# An antibody Fv against a Xanthomonas SmpA/OmlA domain protein

The starting design is an antibody Fv that sits, mainly by its heavy-chain loops, on a lipoprotein SmpA/OmlA domain-containing protein from Xanthomonas. All structures and all effects on binding described here are computed, not measured.

Target sequence: MQTAQDFDATAWKSQRGVAFEDNTRIYMTEALKQVIHVGMRREDVIALLGPPDYTEKGEITSTDAYYLGISPYAADTQEYDIQYQDGKVVSHRTVQG

Starting design: VH: QVQLQESGPGLVKPSETLSLTCTVSGFDVRFNYLHWVRQAPGKGLEWLGVINPIRITIYNTPFTSRLTISVDTSKNQFSLKLSSVTAADTAVYYCARELKRRFAHWGQGTLVTVSS VL: EIVLTQSPDFQSVTPKEKVTITCRASQSVGNDLHWYQQKPDQSPKLLIKHASTLESGIPSRFSGSGSGTDFTLTINSLEAEDAATYYCQQSSNGIVTFGQGTKLEIK

Co-folded model of the target and the binder:
């Protein structure tokens, strides 16, 4: 398991499209939280993480969602949400899918 | 863009099995929470059940003995089978995609009538 | 099972008026309470997600509030096109329930 200072963007990107049962992004979220910051431009986040699995647009904000994997504690699916306003990160967190 | 469309027979005889298919586009059934909801004429919305991305199903309690929800990943479809139907099962049936606990996308609905 | 009770069941309203519809949950659902509009012969349409967040494309005259057990949908200046039936929905424990519906008609 990576430390927060060792986020591996290549490993993260390699997991796009991998089934939830096999997806290793679920183990990378602590490291991810250390490299994603409020105020980052969406273009820079996408350069780091690759394209989101889906996007939800609201009137003022939008949310990019990245599929993570299965929670080790609850056997449910998890996603990482990155919310933007005016093209800049305003929040980011793990959510149940 | 996201689309869901229900298909199946509009008329089913009592005691038989109601069988519907939802064909989707704009998303992959493998990664999604997929629901069936119905609405009897003039009545409210009634949730039937869900199948999640790891193929776990949860059915509304009245339907646990009669309902099966399944996914066909090769066709990007999911299906409903409701056995032993009666006139009380006459309704418009909707398939729906859940995003984070709410129904963001719905099919157009299909009326199924249970009659002799 | 979490029961959602809406009030009123039916309301006849004048255009430009403020309309308030309530939804009470039999136990706390946090903010996982969502609102839908359904016009005759149409599928439900998501209006408000997570109690208060307006869905993209929904007019700003719609708003939602509340948390826990008591929730409100507000239409601040009713338009003729808002005549519809409105439903609240929750799924906080993986089992989905809807309110019984509130029908709005225009006078």
């Amino acid at each position: 398991m990576q430390t927060a200072q060792d986020f591996d963007a290549t490993a993260w990107k390699s997991q796009r499209g991998v089934a939830f049962e096999d997806n290793t992004r679920i183990y990378m979220t602590e490291a991810l939280k250390q490299v994603i910051h409020v105020g980052m431009r969406r273009e820079d986040v996408i350069a780091l993480l690759g394209p989101p699995d889906y996007t939800e647009k609201g009137e003022i904000t939008s949310t990019d969602a990245y599929y993570l994997g299965i929670s080790p504690y609850a056997a449910d699916t998890q996603e990482y949400d990155i919310q933007y306003q005016d093209g800049k990160v305003v929040s980011h967190r793990t959510v149940q899918g | 863009q996201v689309q869901l469309q229900e298909s199946g027979p509009g008329l089913v005889k009592p005691s038989e099995t109601l069988s519907l298919t939802c064909t989707v586009s704009g998303f992959d059934v493998r990664f999604n929470y997929l629901h069936w909801v119905r609405q009897a004429p003039g009545k409210g919305l009634e949730w039937l059940g869900v199948i999640n991305p790891i193929r776990i199903t949860i059915y509304n309690t009245p339907f646990t003995s009669r309902l099966t929800i399944s996914v066909d990943t090769s066709k990007n479809q999911f299906s409903l089978k409701l056995s032993s139907v009666t006139a009380a099962d006459t309704a418009v049936y909707y398939c729906a995609r859940e995003l984070k606990r709410r129904f963001a996308h719905w099919g157009q609905g299909t009326l199924v009538t249970v009659s002799s | 099972e979490i029961v959602l009770t809406q009030s009123p069941d039916f309301q006849s309203v004048t255009p430009k008026e403020k309309v308030t519809i309530t939804c009470r949950a039999s136990q706390s659902v946090g903010n996982d309470l969502h609102w839908y509009q359904q016009k005759p012969d149409q599928s439900p349409k998501l209006l408000i997600k997570h109690a208060s967040t307006l869905e993209s494309g929904i007019p700003s005259r719609f708003s939602g509030s509340g948390s826990g057990t008591d929730f409100t949908l507000t239409i601040n200046s009713l338009e003729a096109e808002d005549a519809a039936t409105y439903y609240c929905q929750q799924s906080s424990n993986g089992i989905v329930t809807f309110g019984q519906g509130t029908k709005l008609e225009i006078k």

Numbering runs sequentially along each chain, not by an antibody convention. Heavy F31 lies against target G17, V18, F20 and Y67. Heavy P53 meets target F20 and T77, heavy I54 meets target E21 and I70, and heavy Y33 hydrogen-bonds to target T77.

In CDR-H3, heavy L99 rests on target Y54 and E56, while heavy K100 forms salt bridges with an acidic cluster, target E56, E79 and D81. Heavy R102 and light K49 also pair with target E56.

## Trial 1: heavy Y33T/K100I

When introduced into the starting design, heavy Y33T/K100I is predicted to impair binding severely. Threonine is much shorter than the tyrosine that reaches target T77 and G97, and isoleucine offers the acidic cluster no charge. Either loss could be responsible, and the variant cannot be placed reliably on the target.

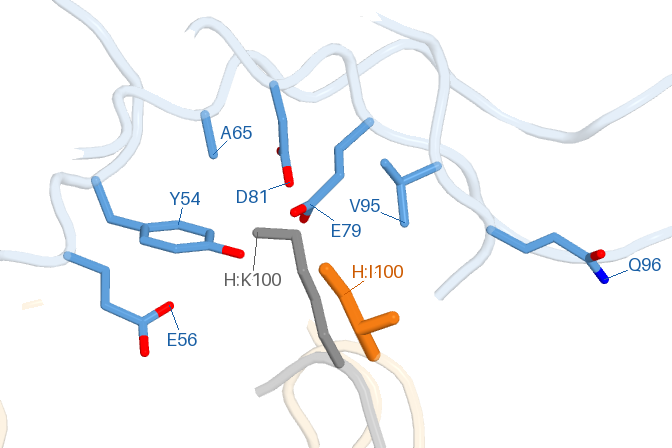
Heavy K100I, old side chain gray and new orange, with target residues including Y54, E56, E79 and D81 in blue. Throughout, dashed lines are the polar contacts of just the one model drawn; the description keeps to bonds found in a majority of the models.

## Trial 2: heavy N32D

The heavy N32D variant is expected to associate far less readily than the running best. The asparagine only grazes target Y67, and the variant's position is uncertain, so contacts explain little. Added negative charge may be unwelcome near an acidic surface.

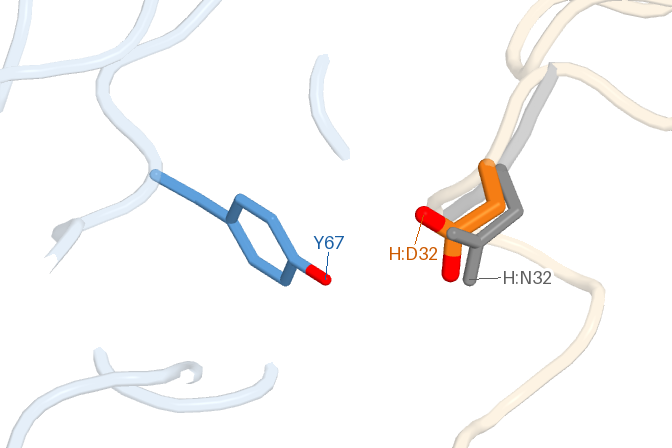
Heavy N32D beside target Y67.

## Trial 3: light V96A

Light V96A boosts predicted binding and is carried forward in the new running best. Neither side chain at this CDR-L3 position keeps contact with the target, and heavy R101 loses its hydrogen bond to target Q96. The contacts do not explain the gain, though a smaller residue might let neighbouring loops settle differently.

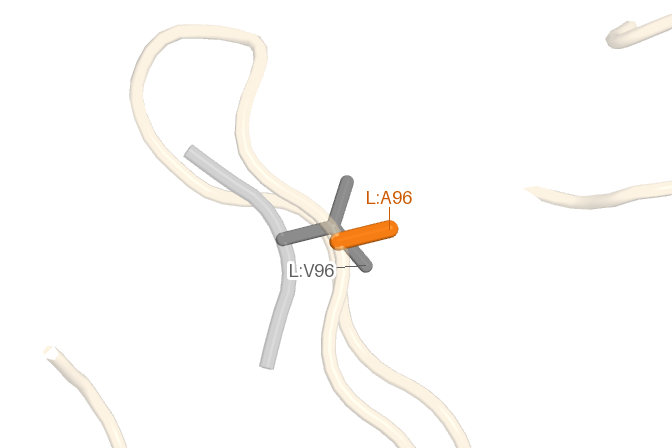
Light V96A, with no target residue near enough to draw.

## Trial 4: heavy R102Q/light K49Q

After heavy R102Q/light K49Q, the modelled interface is plausibly far less stable. Both original residues form salt bridges with target E56, and the variant has no dependable placement. Glutamine can hydrogen-bond but is neutral, which suggests that positive charge matters here, without showing which residue matters more.

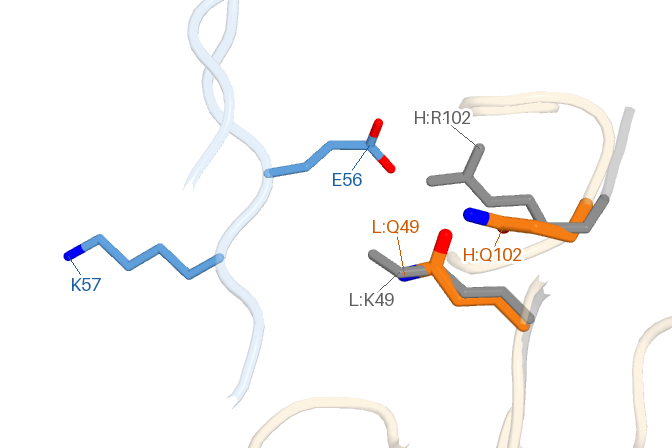
Heavy R102Q/light K49Q, overlaid on the earlier design's pose, near target E56 and K57.

## Trial 5: heavy R101L

Introducing heavy R101L greatly impairs computed binding. The arginine merely brushes target Q96 and G97, and leucine makes no lasting contact. So small a difference hardly accounts for the penalty. Arginine may contribute through longer-range attraction to the acidic surface.

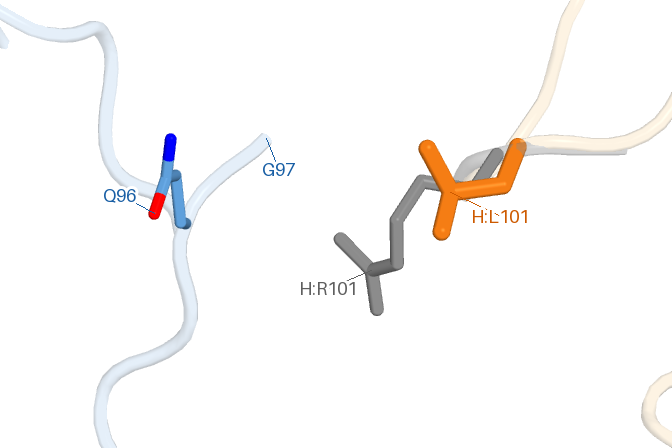
Heavy R101L with target Q96 and G97.

## Trial 6: heavy R102H/light S56D

The heavy R102H/light S56D variant is predicted to associate less readily than the running best. Histidine replaces the salt bridge to target E56 with a hydrogen bond. Where the serine only skims target K57 and E59, aspartate settles against K57 but brings its negative charge close to E59. Weaker attraction and new repulsion may both contribute.

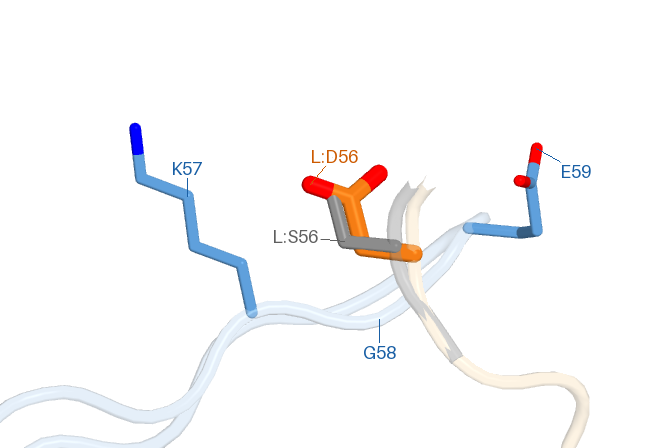
Light S56D beside target K57, G58 and E59.

## Trial 7: heavy R30F/K100R

Heavy R30F/K100R boosts modelled binding, and both substitutions enter the running best. Heavy F30 lies against target A19, whereas the arginine it replaces hardly reaches target G17. Heavy R100 keeps the hydrogen bond to target Y54 and the salt bridges to E79 and D81, loses that to E56, and exchanges contact with V95 for G97. Heavy F31 gives up a contact with target A19. The new nonpolar packing may help, but neither substitution is tested alone.

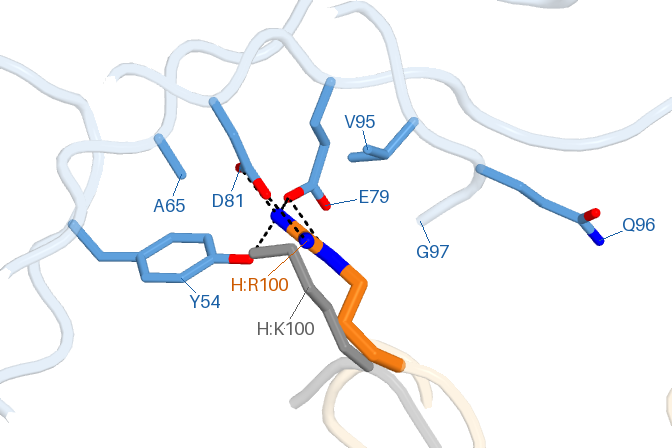
Heavy K100R among target Y54, E79, D81, V95 and G97.

## Trial 8: heavy F31W

With heavy F31W, the interface is predicted to be much less stable. Tryptophan retains target G17, V18, F20 and Y67 and adds A19. Elsewhere, heavy I56 reaches target A75 and heavy R101 hydrogen-bonds to target Q96. These gains leave the result unexplained, although the larger ring may fit only with strain.

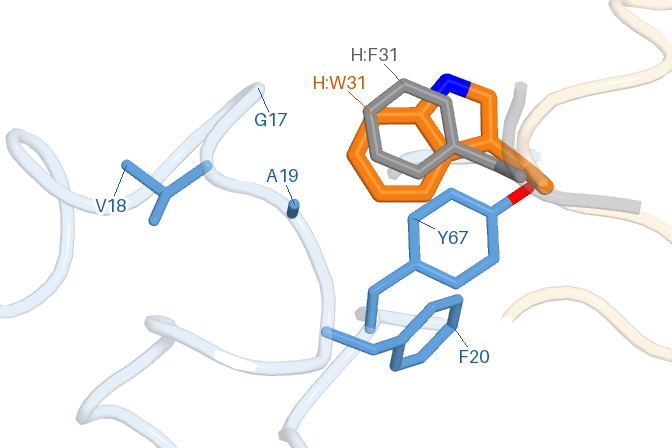
Heavy F31W against target G17, V18, A19, F20 and Y67.

## Trial 9: heavy R101W

Placed in the running best, heavy R101W is expected to impair binding sharply. Arginine's light touch on target Q96 and G97 gives way to a complex with no trustworthy arrangement. As with leucine, a hydrophobic side chain seems a poor replacement for the charge.

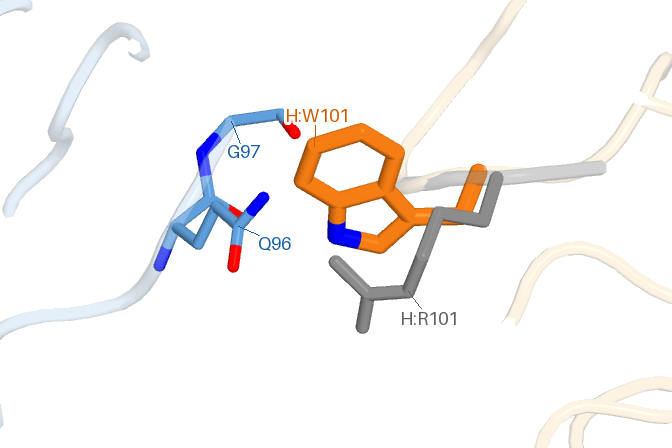
Heavy R101W, overlaid on the earlier design's pose, near target Q96 and G97.

## Trial 10: heavy F31L/L99M

The heavy F31L/L99M variant is computed to associate far less readily than the running best. Heavy L31 keeps target G17, F20 and Y67 but loses V18, while heavy M99 keeps target Y54 but loses E56. Both substitutions preserve hydrophobicity, so shape probably matters at one or both sites.

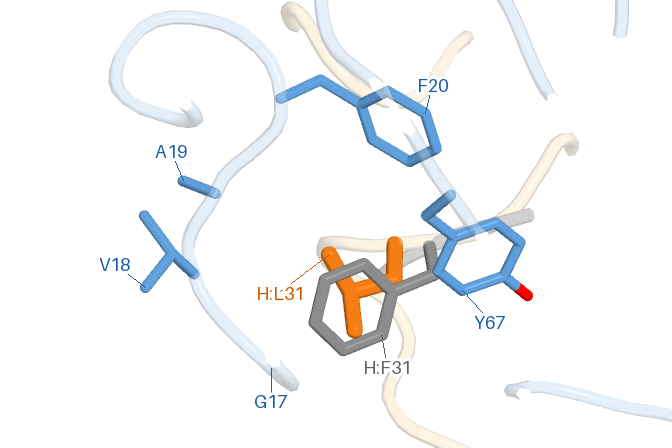
Heavy F31L against target G17, V18, A19, F20 and Y67.

## Trial 11: heavy L99N/R102H

Heavy L99N/R102H strongly reduces predicted binding. A polar amide replaces the leucine lying on target Y54 and E56, and a largely neutral histidine replaces the arginine paired with E56. The variant's contacts cannot be assigned with confidence, but it plausibly sacrifices both packing and charge pairing.

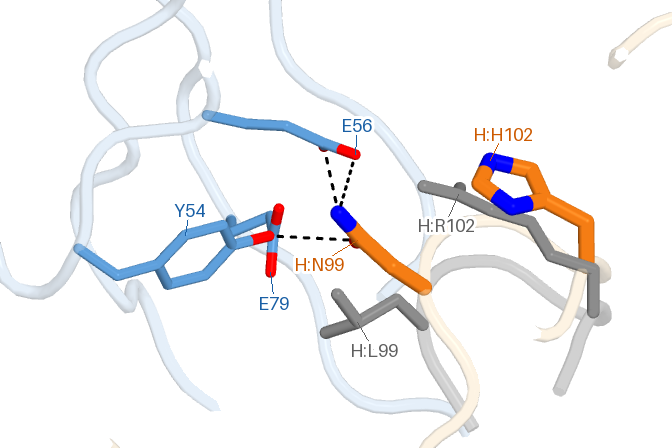
Heavy L99N/R102H with target Y54, E56 and E79.

## Trial 12: heavy Y33H/L99I

After heavy Y33H/L99I, the modelled interface is about as stable as before, and the running best is unchanged. Isoleucine preserves leucine's contacts with target Y54 and E56. Histidine loses the hydrogen bond to target T77 and only skirts D76, T77 and G97, so that bond appears dispensable, at least in this pairing.

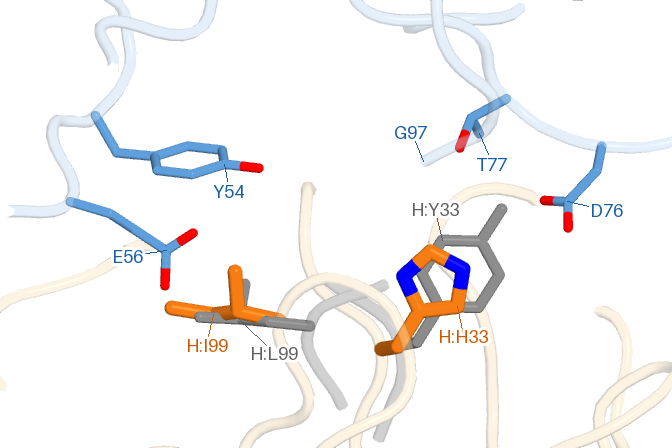
Heavy Y33H/L99I with target Y54, E56, D76, T77 and G97.

## Trial 13: heavy N32M/Y33Q

Introducing heavy N32M/Y33Q severely impairs computed binding. The original residues graze target Y67 and engage target T77 and G97, respectively, while the variant finds no convincing orientation. Since histidine is tolerated at heavy position 33, loss of the aromatic ring may matter, but so may loss of heavy N32.

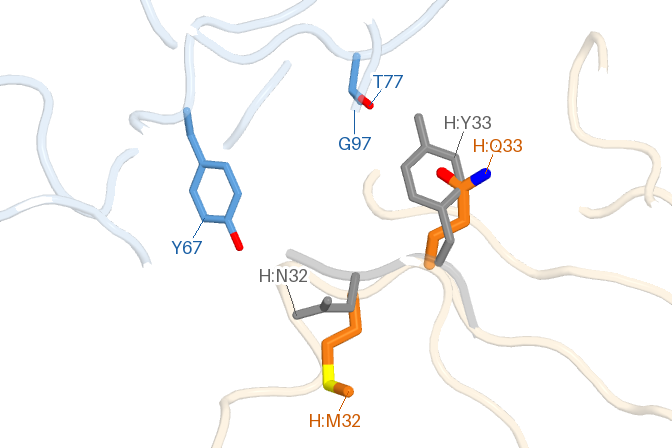
Heavy N32M/Y33Q with target Y67, T77 and G97.

## Trial 14: heavy R101K

The heavy R101K variant is predicted to associate about as readily as the running best and is not carried forward. Lysine loses arginine's faint contact with target Q96 and G97, while heavy R100 gains contact with target V95. Set beside leucine and tryptophan, lysine suggests that charge counts for more here than direct contact.

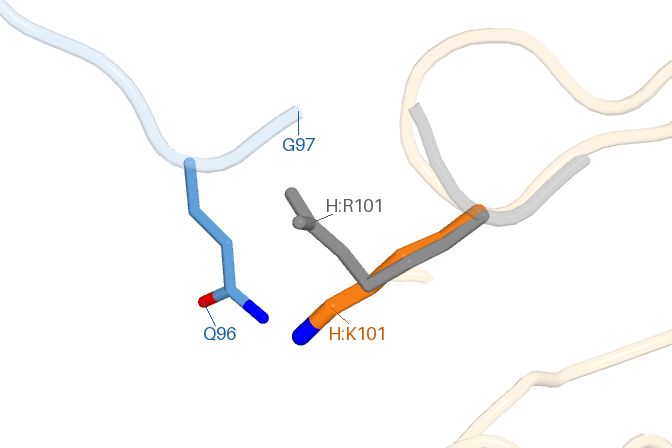
Heavy R101K with target Q96 and G97.

## Trial 15: heavy E98A/R100K

Heavy E98A/R100K boosts predicted binding and gives the new running best. The restored lysine recovers the salt bridge to target E56 and contacts V95 instead of G97, keeping Y54, E79 and D81. Light S56 now rests against target K57. Heavy position 98 has no persistent target contact before or after, but removing its negative charge may suit the acidic surface. The two contributions cannot be separated.

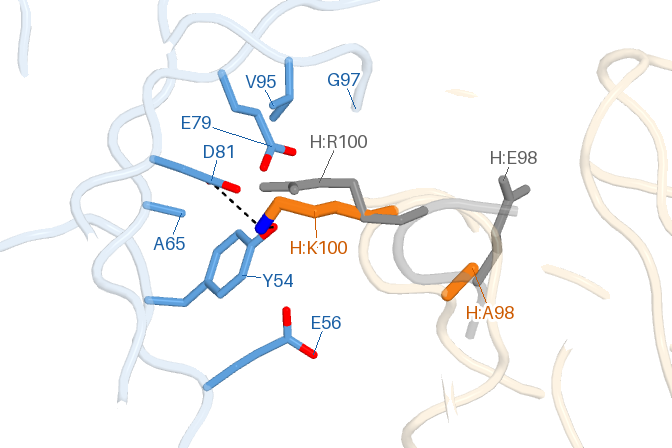
Heavy E98A/R100K with target Y54, E56, E79, D81 and V95.

## Trial 16: heavy I56Y/R101W

After heavy I56Y/R101W, the computed interface is plausibly less stable. Tyrosine reaches target A75, where isoleucine has no regular partner, and heavy Y33 gains a hydrogen bond to target D76. Tryptophan brushes target G97 but no longer Q96. Losing the charge at heavy position 101 may outweigh the new contacts.

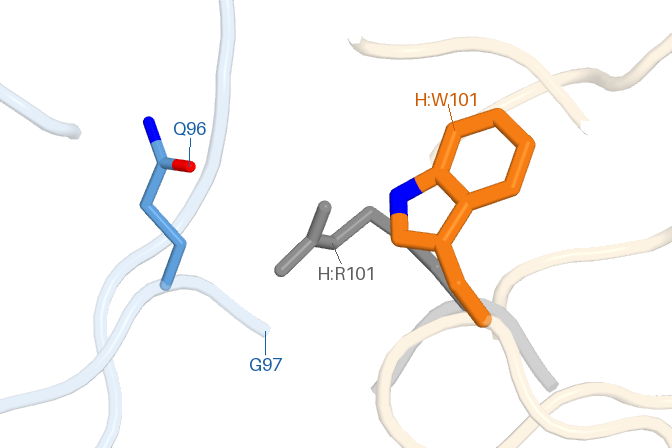
Heavy R101W with target Q96 and G97.

## Trial 17: heavy F30L/I54Y

When introduced into the running best, heavy F30L/I54Y is predicted to impair binding greatly. Leucine loses target A19, and tyrosine keeps target I70 but trades E21 for F20 and T77. Heavy R101 gains a hydrogen bond to the target G97 backbone. However, heavy Y33 loses target G97, heavy P53 loses target T77, and heavy K100 loses its salt bridge to target E56. Such scattered changes suggest that the whole interface shifts.

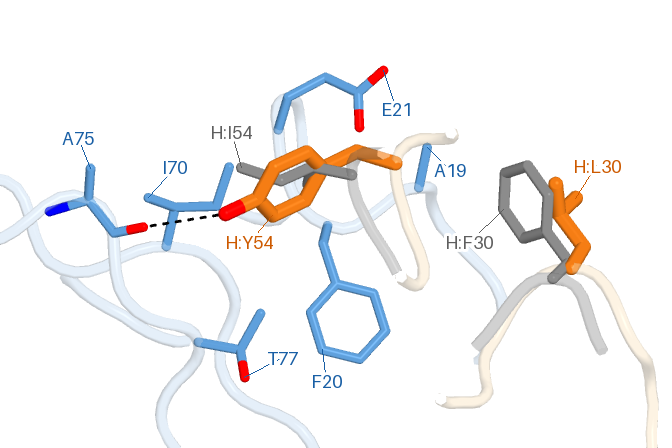
Heavy F30L/I54Y with target A19, F20, E21, I70 and T77.

## The final design

The overall best is the design from trial 15, carrying heavy R30F/E98A and light V96A, with heavy position 100 back to lysine. It is predicted to bind far better than the start, and its interface is modelled with confidence. On the light chain, L54 lies against target E59, and S56 against target K57 and G58.

Final design: VH: QVQLQESGPGLVKPSETLSLTCTVSGFDVFFNYLHWVRQAPGKGLEWLGVINPIRITIYNTPFTSRLTISVDTSKNQFSLKLSSVTAADTAVYYCARALKRRFAHWGQGTLVTVSS VL: EIVLTQSPDFQSVTPKEKVTITCRASQSVGNDLHWYQQKPDQSPKLLIKHASTLESGIPSRFSGSGSGTDFTLTINSLEAEDAATYYCQQSSNGIATFGQGTKLEIK

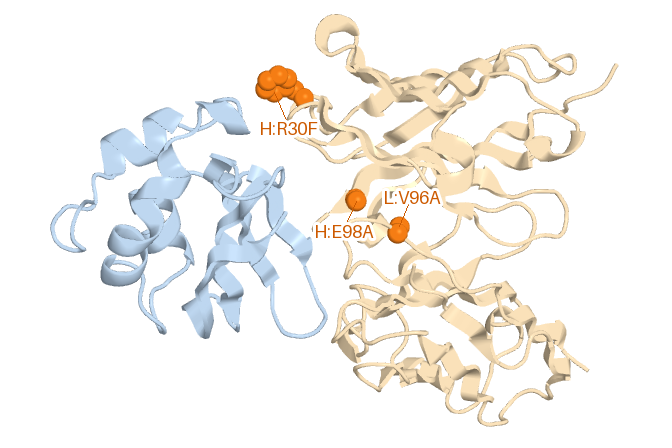
The final complex, target pale blue and binder pale orange, with side chains that differ from the start as orange spheres.

## What this target wants

The predictions favor positive charge facing target E56, E79 and D81. Heavy K100, heavy R102 and light K49 supply the salt bridges, and either lysine or arginine appears acceptable at heavy positions 100 and 101. Alanine is favored at light position 96 and, alongside heavy K100, at heavy position 98, although neither holds a target contact.

They also favor closely fitted nonpolar side chains: heavy F30 and F31 along target G17 to F20, heavy P53 and I54 around target F20 and I70, and leucine or isoleucine at heavy position 99 against target Y54. The better designs retain heavy N32 and an aromatic ring at heavy position 33.

The predictions argue against neutralizing the basic residues, adding acids near the target's acidic surface, and enlarging heavy F31. Extra contacts from a bulkier side chain do not by themselves improve predicted binding.